The target is a GyrI-like small molecule binding domain-containing protein from Mycoplasmatota.

Target sequence: MKFIETCAELKLTHILKYQAILYNHEMDDIIGEMIHYIESKKGKATRILTITKGLNFETGKQRLVMDFYIEMNQPTIGSNKFSYLPIYELTNCVVSKYKGHPQNASIATKEVNDYIKKHELEPISPVHQVMKIDKKTKKKEQKKNEVDLEVYIKVN

Starting binder: MEELIKELKEELKKRIDKIYPDAEGAKFSVTVDDGRVYVHLLLFSGEEHEEFYTFSFEPNENEEENREKLLENVERVVREFVEEINQ

Folding the sequences together gives this model.
Amino acid sequence: MKFIETCAELKLTHILKYQAILYNHEMDDIIGEMIHYIESKKGKATRILTITKGLNFETGKQRLVMDFYIEMNQPTIGSNKFSYLPIYELTNCVVSKYKGHPQNASIATKEVNDYIKKHELEPISPVHQVMKIDKKTKKKEQKKNEVDLEVYIKVN
Amino acid sequence: MEELIKELKEELKKRIDKIYPDAEGAKFSVTVDDGRVYVHLLLFSGEEHEEFYTFSFEPNENEEENREKLLENVERVVREFVEEINQ
């Protein structure tokens, strides 16, 4: 069961930020490196926001221009590679939420796009994908192969 | 900046229409956020094909070159979409 929300707000605080041009298969390695850095500074990642800001074809194959915003439980000092951002906000969004098997995760983006088309809305932001990190259920009752994500697009 | 956006919208419409002349199947918007120019493109063909793309550049001393690179990327994406829907 999928849910569309309108007039939604996305707000993150205490963000480790990184921007890259990459192939889709390189995303997990970058996210892993960022989380490792956060943990090395005794922080805890709480949400992962990816923002797809463009496409790049300079190598002959399609690469993504992406921002990685990992929300933390506390501020941390950035590095040469990762910068700190205290707050990020996106308002008046159409949002679709998905919790389930990762292979079906693209349905959330499709639902937002379909809603925008059906209601003739004007998208004014890139796709924002937020993945929640839930470590409370991992200790004794693990849910294997499930993701908890939301897709936001700001509209006029 | 307003002249840049106006000219970009006109050129985007011209180039997209040349490749995919379907007024209901191709829609875009141009926005500015923190000094960066964004183009958001929605492509539709029936209910089976639906894509959303974002393109962006920072206007700077190489504004004309950066604008042309963005337009070429948009054209490539639209051409690939048309090829896909015709299969």

All structures and changes in binding described here are computed predictions, not measurements.

## Design 1

F44Y alters a binder strand residue lying against target K117, while N73F and V77W enlarge two helix residues touching target F57. Predicted affinity falls sharply, and no reliable complex emerges. Two bulkier rings may crowd F57, though the tyrosine could also contribute.

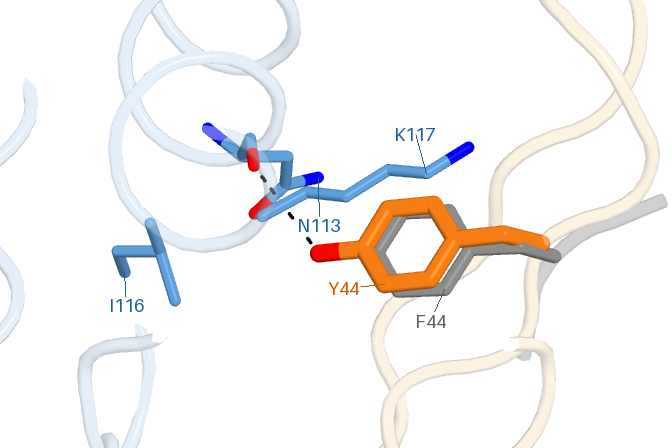
F44Y near target N113, I116 and K117, with the old side chain gray, the new one orange and target residues blue. These views use one predicted model apiece and draw its polar contacts as dashes; a bond that most other predictions lack is treated as absent in the text.

## Design 2

R76K replaces a helix arginine that touches target F57 and hydrogen-bonds to the target's G60 backbone; E80D shortens a residue with no lasting target contact. Predicted affinity rises, and this becomes the working design.

K76 keeps the F57 contact without the G60 bond. Binder T54 gains a backbone-to-backbone hydrogen bond with target L55, while binder H40 loses its bond to target S125. Better strand pairing may explain the gain, but neither substitution can be credited alone.

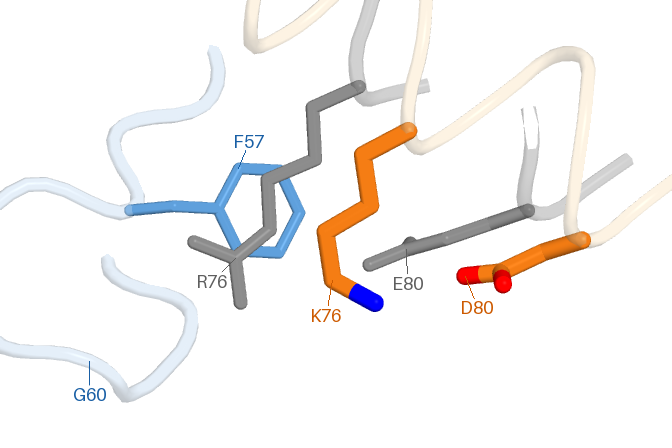
R76K and E80D with target F57 and G60.

## Design 3

S29K and H40N change strand residues along the target's E122–P126 loop, where S29 touches E122 and bonds to the P123 backbone, and H40 covers P123 through P126. K76N shortens a contact with target F57. Predicted affinity drops steeply, leaving the binding mode uncertain. Losing the serine hydroxyl and histidine ring plausibly loosens the hold on the loop.

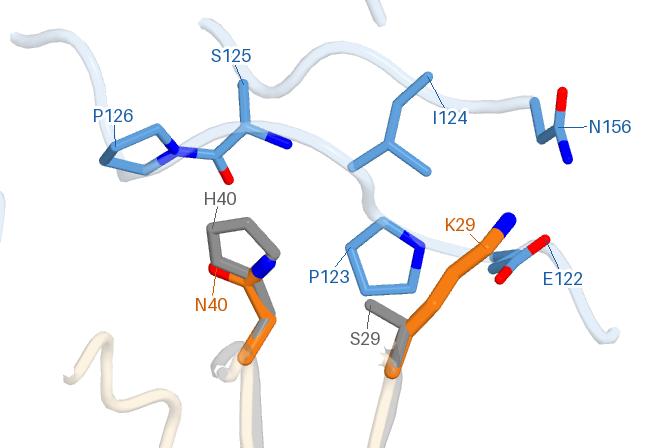
H40N and S29K, overlaid on the earlier pose, beside target E122–P126.

## Design 4

Y38L removes a ring resting on target K53 and P126, and F44H changes the one on target K117. N73F replaces an amide that now bonds to the target's L55 backbone and touches F57. The fall in predicted affinity is large, with no dependable placement. Phenylalanine cannot make the amide's hydrogen bond, one of several possible costs.

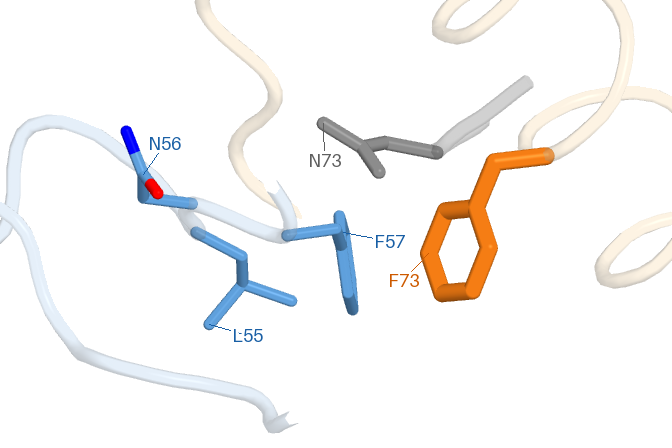
N73F beside target L55, N56 and F57.

## Design 5

H40Y, E50Y and F55Y put tyrosines at three strand positions. Binder H40 lies on the target's P123–P126 loop, E50 forms a salt bridge with target K110 near the like-charged D114, and F55 touches target L55. Predicted affinity falls far, and the model cannot settle on a complex. The larger ring at 40 may not fit the loop, but the causes are inseparable.

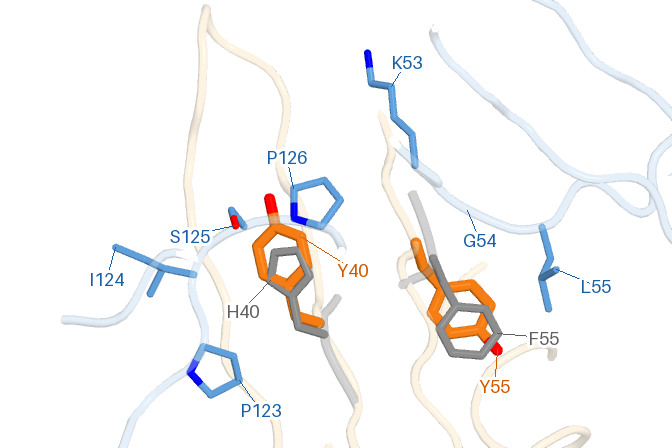
H40Y and F55Y with target K53–L55 and P123–P126.

## Design 6

T31K and F55N replace strand residues that rest on target I124 and L55, respectively. A steep fall in predicted affinity follows, without a trustworthy pose. Both put more polar groups against aliphatic side chains, which probably weakens hydrophobic packing.

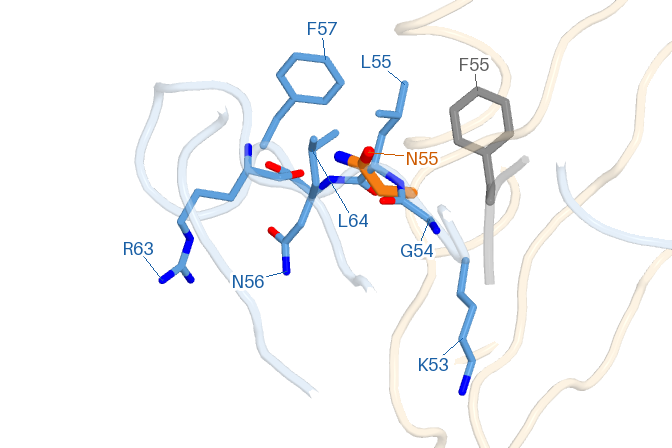
F55N, overlaid on the earlier pose, near target K53–F57.

## Design 7

E50L removes the acid paired with target K110, and F52N removes a ring nestled among target P123, V127 and I153. Predicted affinity falls.

L50 now lies against target N113 and D114. N52 touches and hydrogen-bonds to N113 but abandons all three hydrophobic partners. That vacated patch is the likelier cost, although the salt bridge goes too.

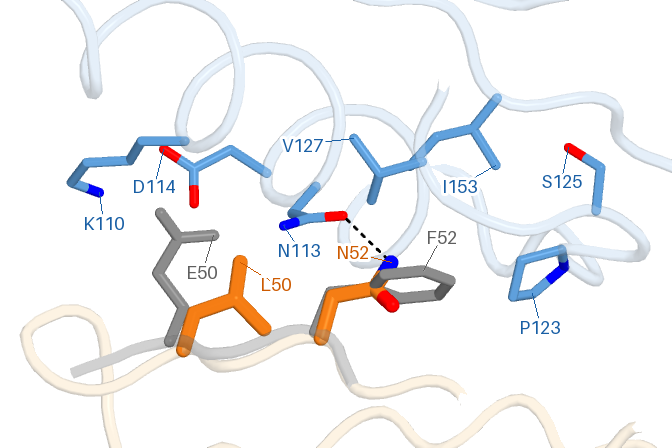
F52N and E50L with target K110, N113, D114, P123, V127 and I153.

## Design 8

R36Y removes a positive charge near target K53, F44E puts an acid in place of the ring on target K117, and N73W replaces the amide beside target L55 and F57. Predicted affinity falls heavily, and no convincing complex forms. Any electrostatic benefit may be outweighed by lost packing at 44 or crowding at 73.

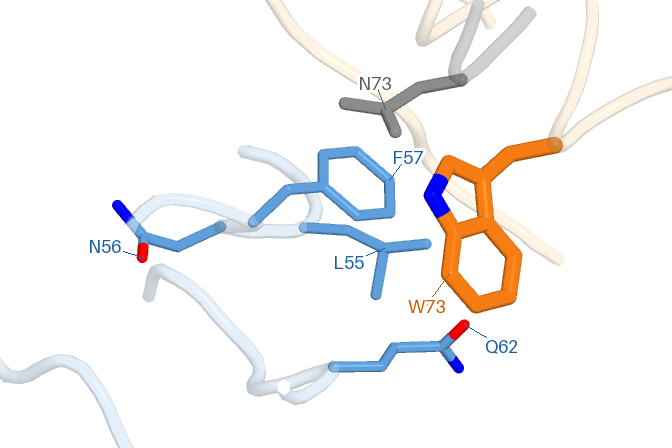
N73W near target L55, N56, F57 and Q62.

## Design 9

E47K reverses the charge of a loop residue that only grazes target K110, and F55Y adds a hydroxyl to the ring on target L55. Predicted affinity is much lower, with the pose unresolved. The hydroxyl may be hard to bury, or the new lysine may repel K110.

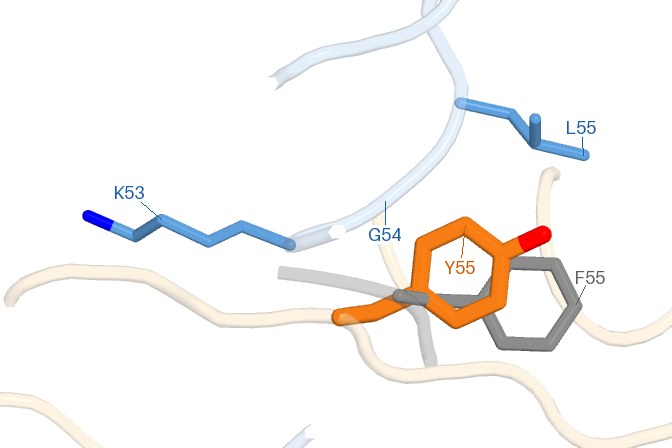
F55Y beside target K53, G54 and L55.

## Design 10

F52R replaces the ring contacting target P123, V127 and I153; K69Q changes a helix residue without a stable target contact. Predicted affinity plunges, and the binder's position is uncertain. A charged group probably suits this hydrophobic patch poorly, consistent with design 7.

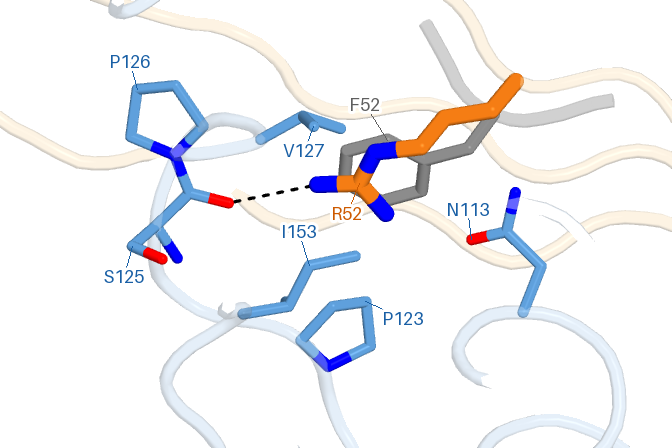
F52R with target P123, S125, V127 and I153.

## Design 11

Y38K and F44V remove the rings on target K53 and P126 and on target K117, while E51A trims a residue that scarcely reaches target N113. The result is a large fall in predicted affinity and no credible pose. Besides the likely loss of packing, K38 could repel target K53.

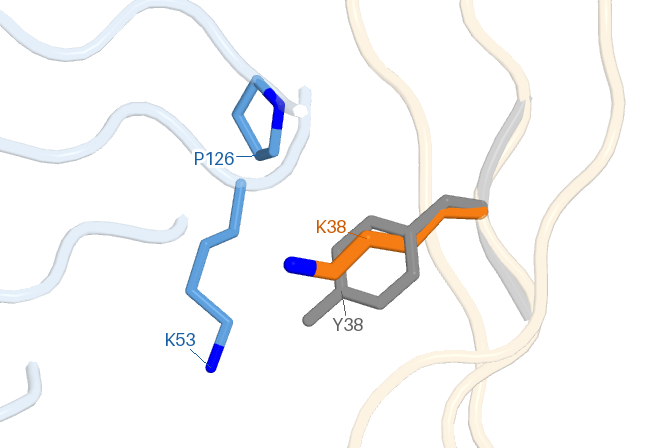
Y38K, overlaid on the earlier pose, with target K53 and P126.

## Design 12

T54N changes a strand residue that touches target K53 and P126 and pairs with the L55 backbone. S56L and N73M replace residues bonded to the target backbone at K53 and L55. Predicted affinity drops sharply, with no well-defined complex. Leucine and methionine lack the polar groups of the residues they replace, so attachment to this target strand may suffer.

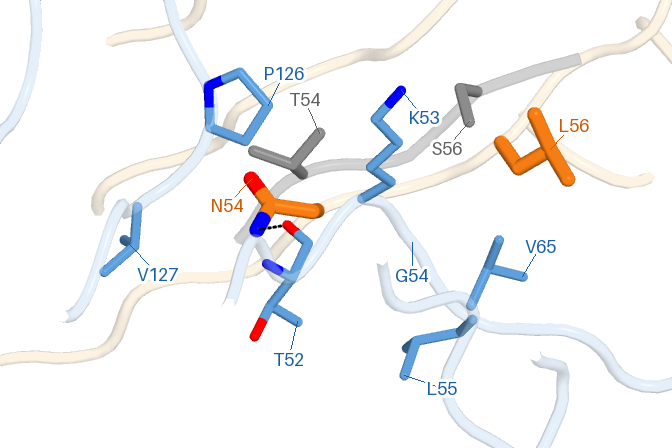
T54N and S56L with target T52–L55 and P126.

## Design 13

Y38L and F55Y come together, changing the rings on target K53 and P126 and on target L55. Predicted affinity again falls a long way, and docking is unreliable. Either reduced coverage at 38 or the added hydroxyl at 55 could be responsible, since neither is tested alone.

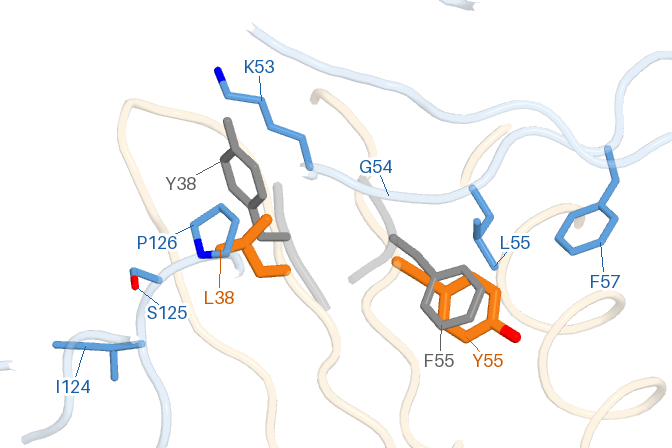
F55Y and Y38L with target K53, L55 and P126.

## Design 14

Y38H puts a smaller ring against target K53 and P126, and F55E replaces the ring on target L55 with an acid. Predicted affinity falls steeply, leaving no clear binding mode. Burying a charge beside leucine is probably costly, and histidine may cover less surface than tyrosine.

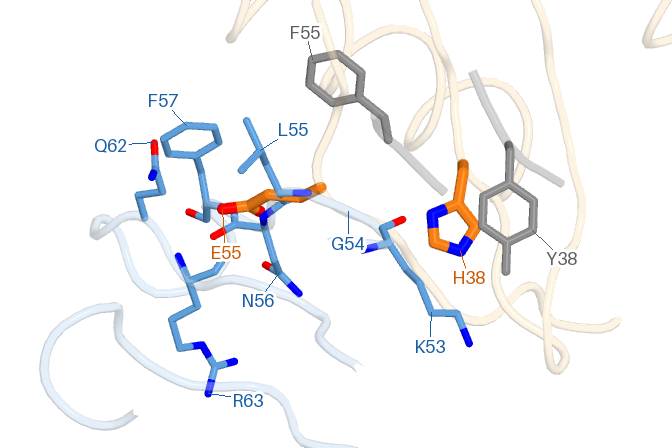
Y38H and F55E, overlaid on the earlier pose, near target K53–F57.

## Design 15

N73D and K76H alter two helix residues touching target F57, the first also bonded to the target's L55 backbone. Predicted affinity is essentially unchanged, and design 2 remains the working design.

D73 touches target N56 and F57 and bonds to the F57 backbone instead, while H76 retains its contact. Binder K69 also gains a bond to that backbone, and binder L42 leaves target P123. These exchanges appear to balance, suggesting that a small polar residue suits position 73.

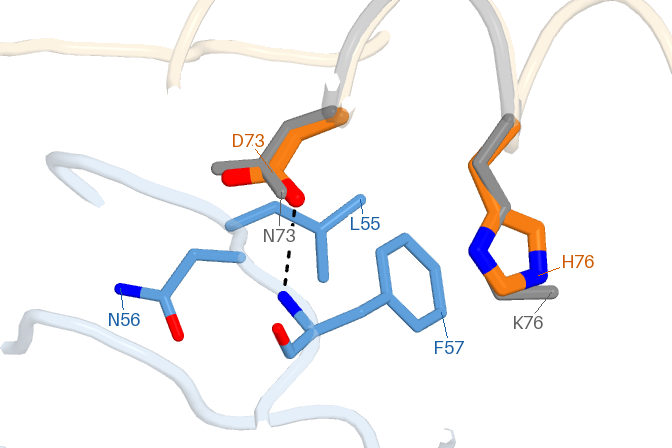
N73D and K76H with target L55, N56 and F57.

## Design 16

D17K changes a first-helix residue with no persistent target contact. E50V removes the acid near target K110 and D114, and F52Y adds a hydroxyl to the ring among target P123, V127 and I153. Predicted affinity rises sharply, and all three substitutions enter the working design.

Y52 keeps its hydrophobic partners and adds a hydrogen bond to the target's S125 backbone. V50 rests on target N113 and K117, giving up both the salt bridge and the like-charge pairing. Binder H40 gains a bond to the target's I124 backbone, and binder L42 trades target P123 for K117.

Tyrosine plausibly helps by adding a polar bond while covering the patch, which asparagine leaves and arginine likely cannot match. The individual contributions remain unknown.

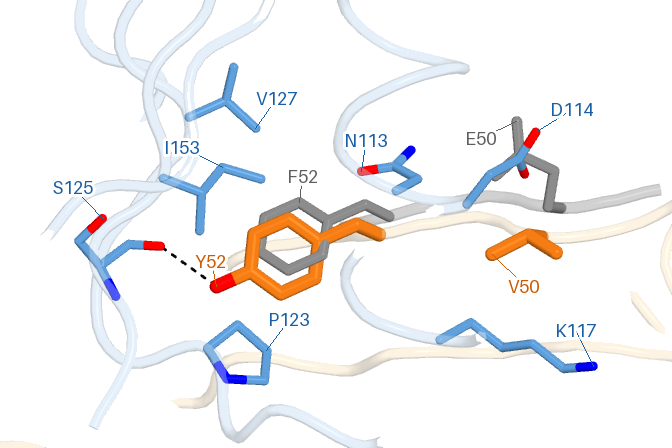
F52Y and E50V with target N113, K117, P123, S125, V127 and I153.

## Design 17

Y38R replaces the ring on target K53 and P126, and L42I moves the branch point of a strand residue touching target K117. Predicted affinity falls markedly, with no reliable pose. Arginine may repel K53, but lost ring packing would better fit all the variants at 38; isoleucine could also contribute.

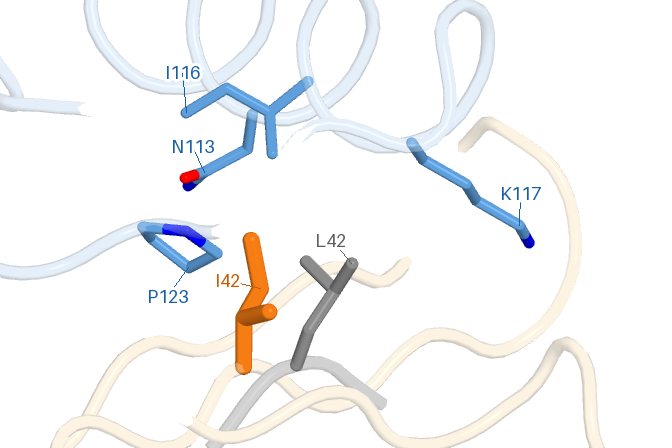
L42I near target N113, I116, K117 and P123.

## What the predictions favor

Design 16 is the best overall, carrying D17K, E50V, F52Y, R76K and E80D. Its modelled interface is confident, and its predicted affinity is far above the start's.

Final binder: MEELIKELKEELKKRIKKIYPDAEGAKFSVTVDDGRVYVHLLLFSGEEHVEYYTFSFEPNENEEENREKLLENVEKVVRDFVEEINQ

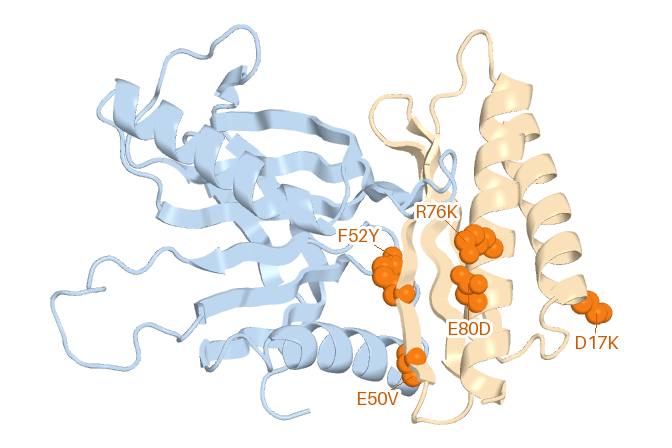
The final complex, with the target pale blue, the binder pale orange and changed side chains as orange spheres.

The predictions favor a binder sheet that pairs with the target strand at L55 and covers the E122–V127 loop. Binder position 52 wants an aromatic ring on target P123, V127 and I153, ideally tyrosine bonding to the S125 backbone. Valine fits at 50, where the salt bridge is dispensable.

Binder Y38, F44 and F55 supply ring packing on target K53 and P126, K117, and L55, respectively. Binder S29, H40 and S56 bond to the target backbone, while T31, L42 and T54 add packing. Around target F57, the favored helix has a small polar residue at 73, lysine or histidine at 76 and valine at 77.

The predictions argue against bulky hydrophobic residues at 73, charged or small polar residues at 52 and 55, and replacing Y38 or F44. Even tyrosine at 55 appears only in much poorer designs. Because every substitution comes with others, these preferences remain inferences.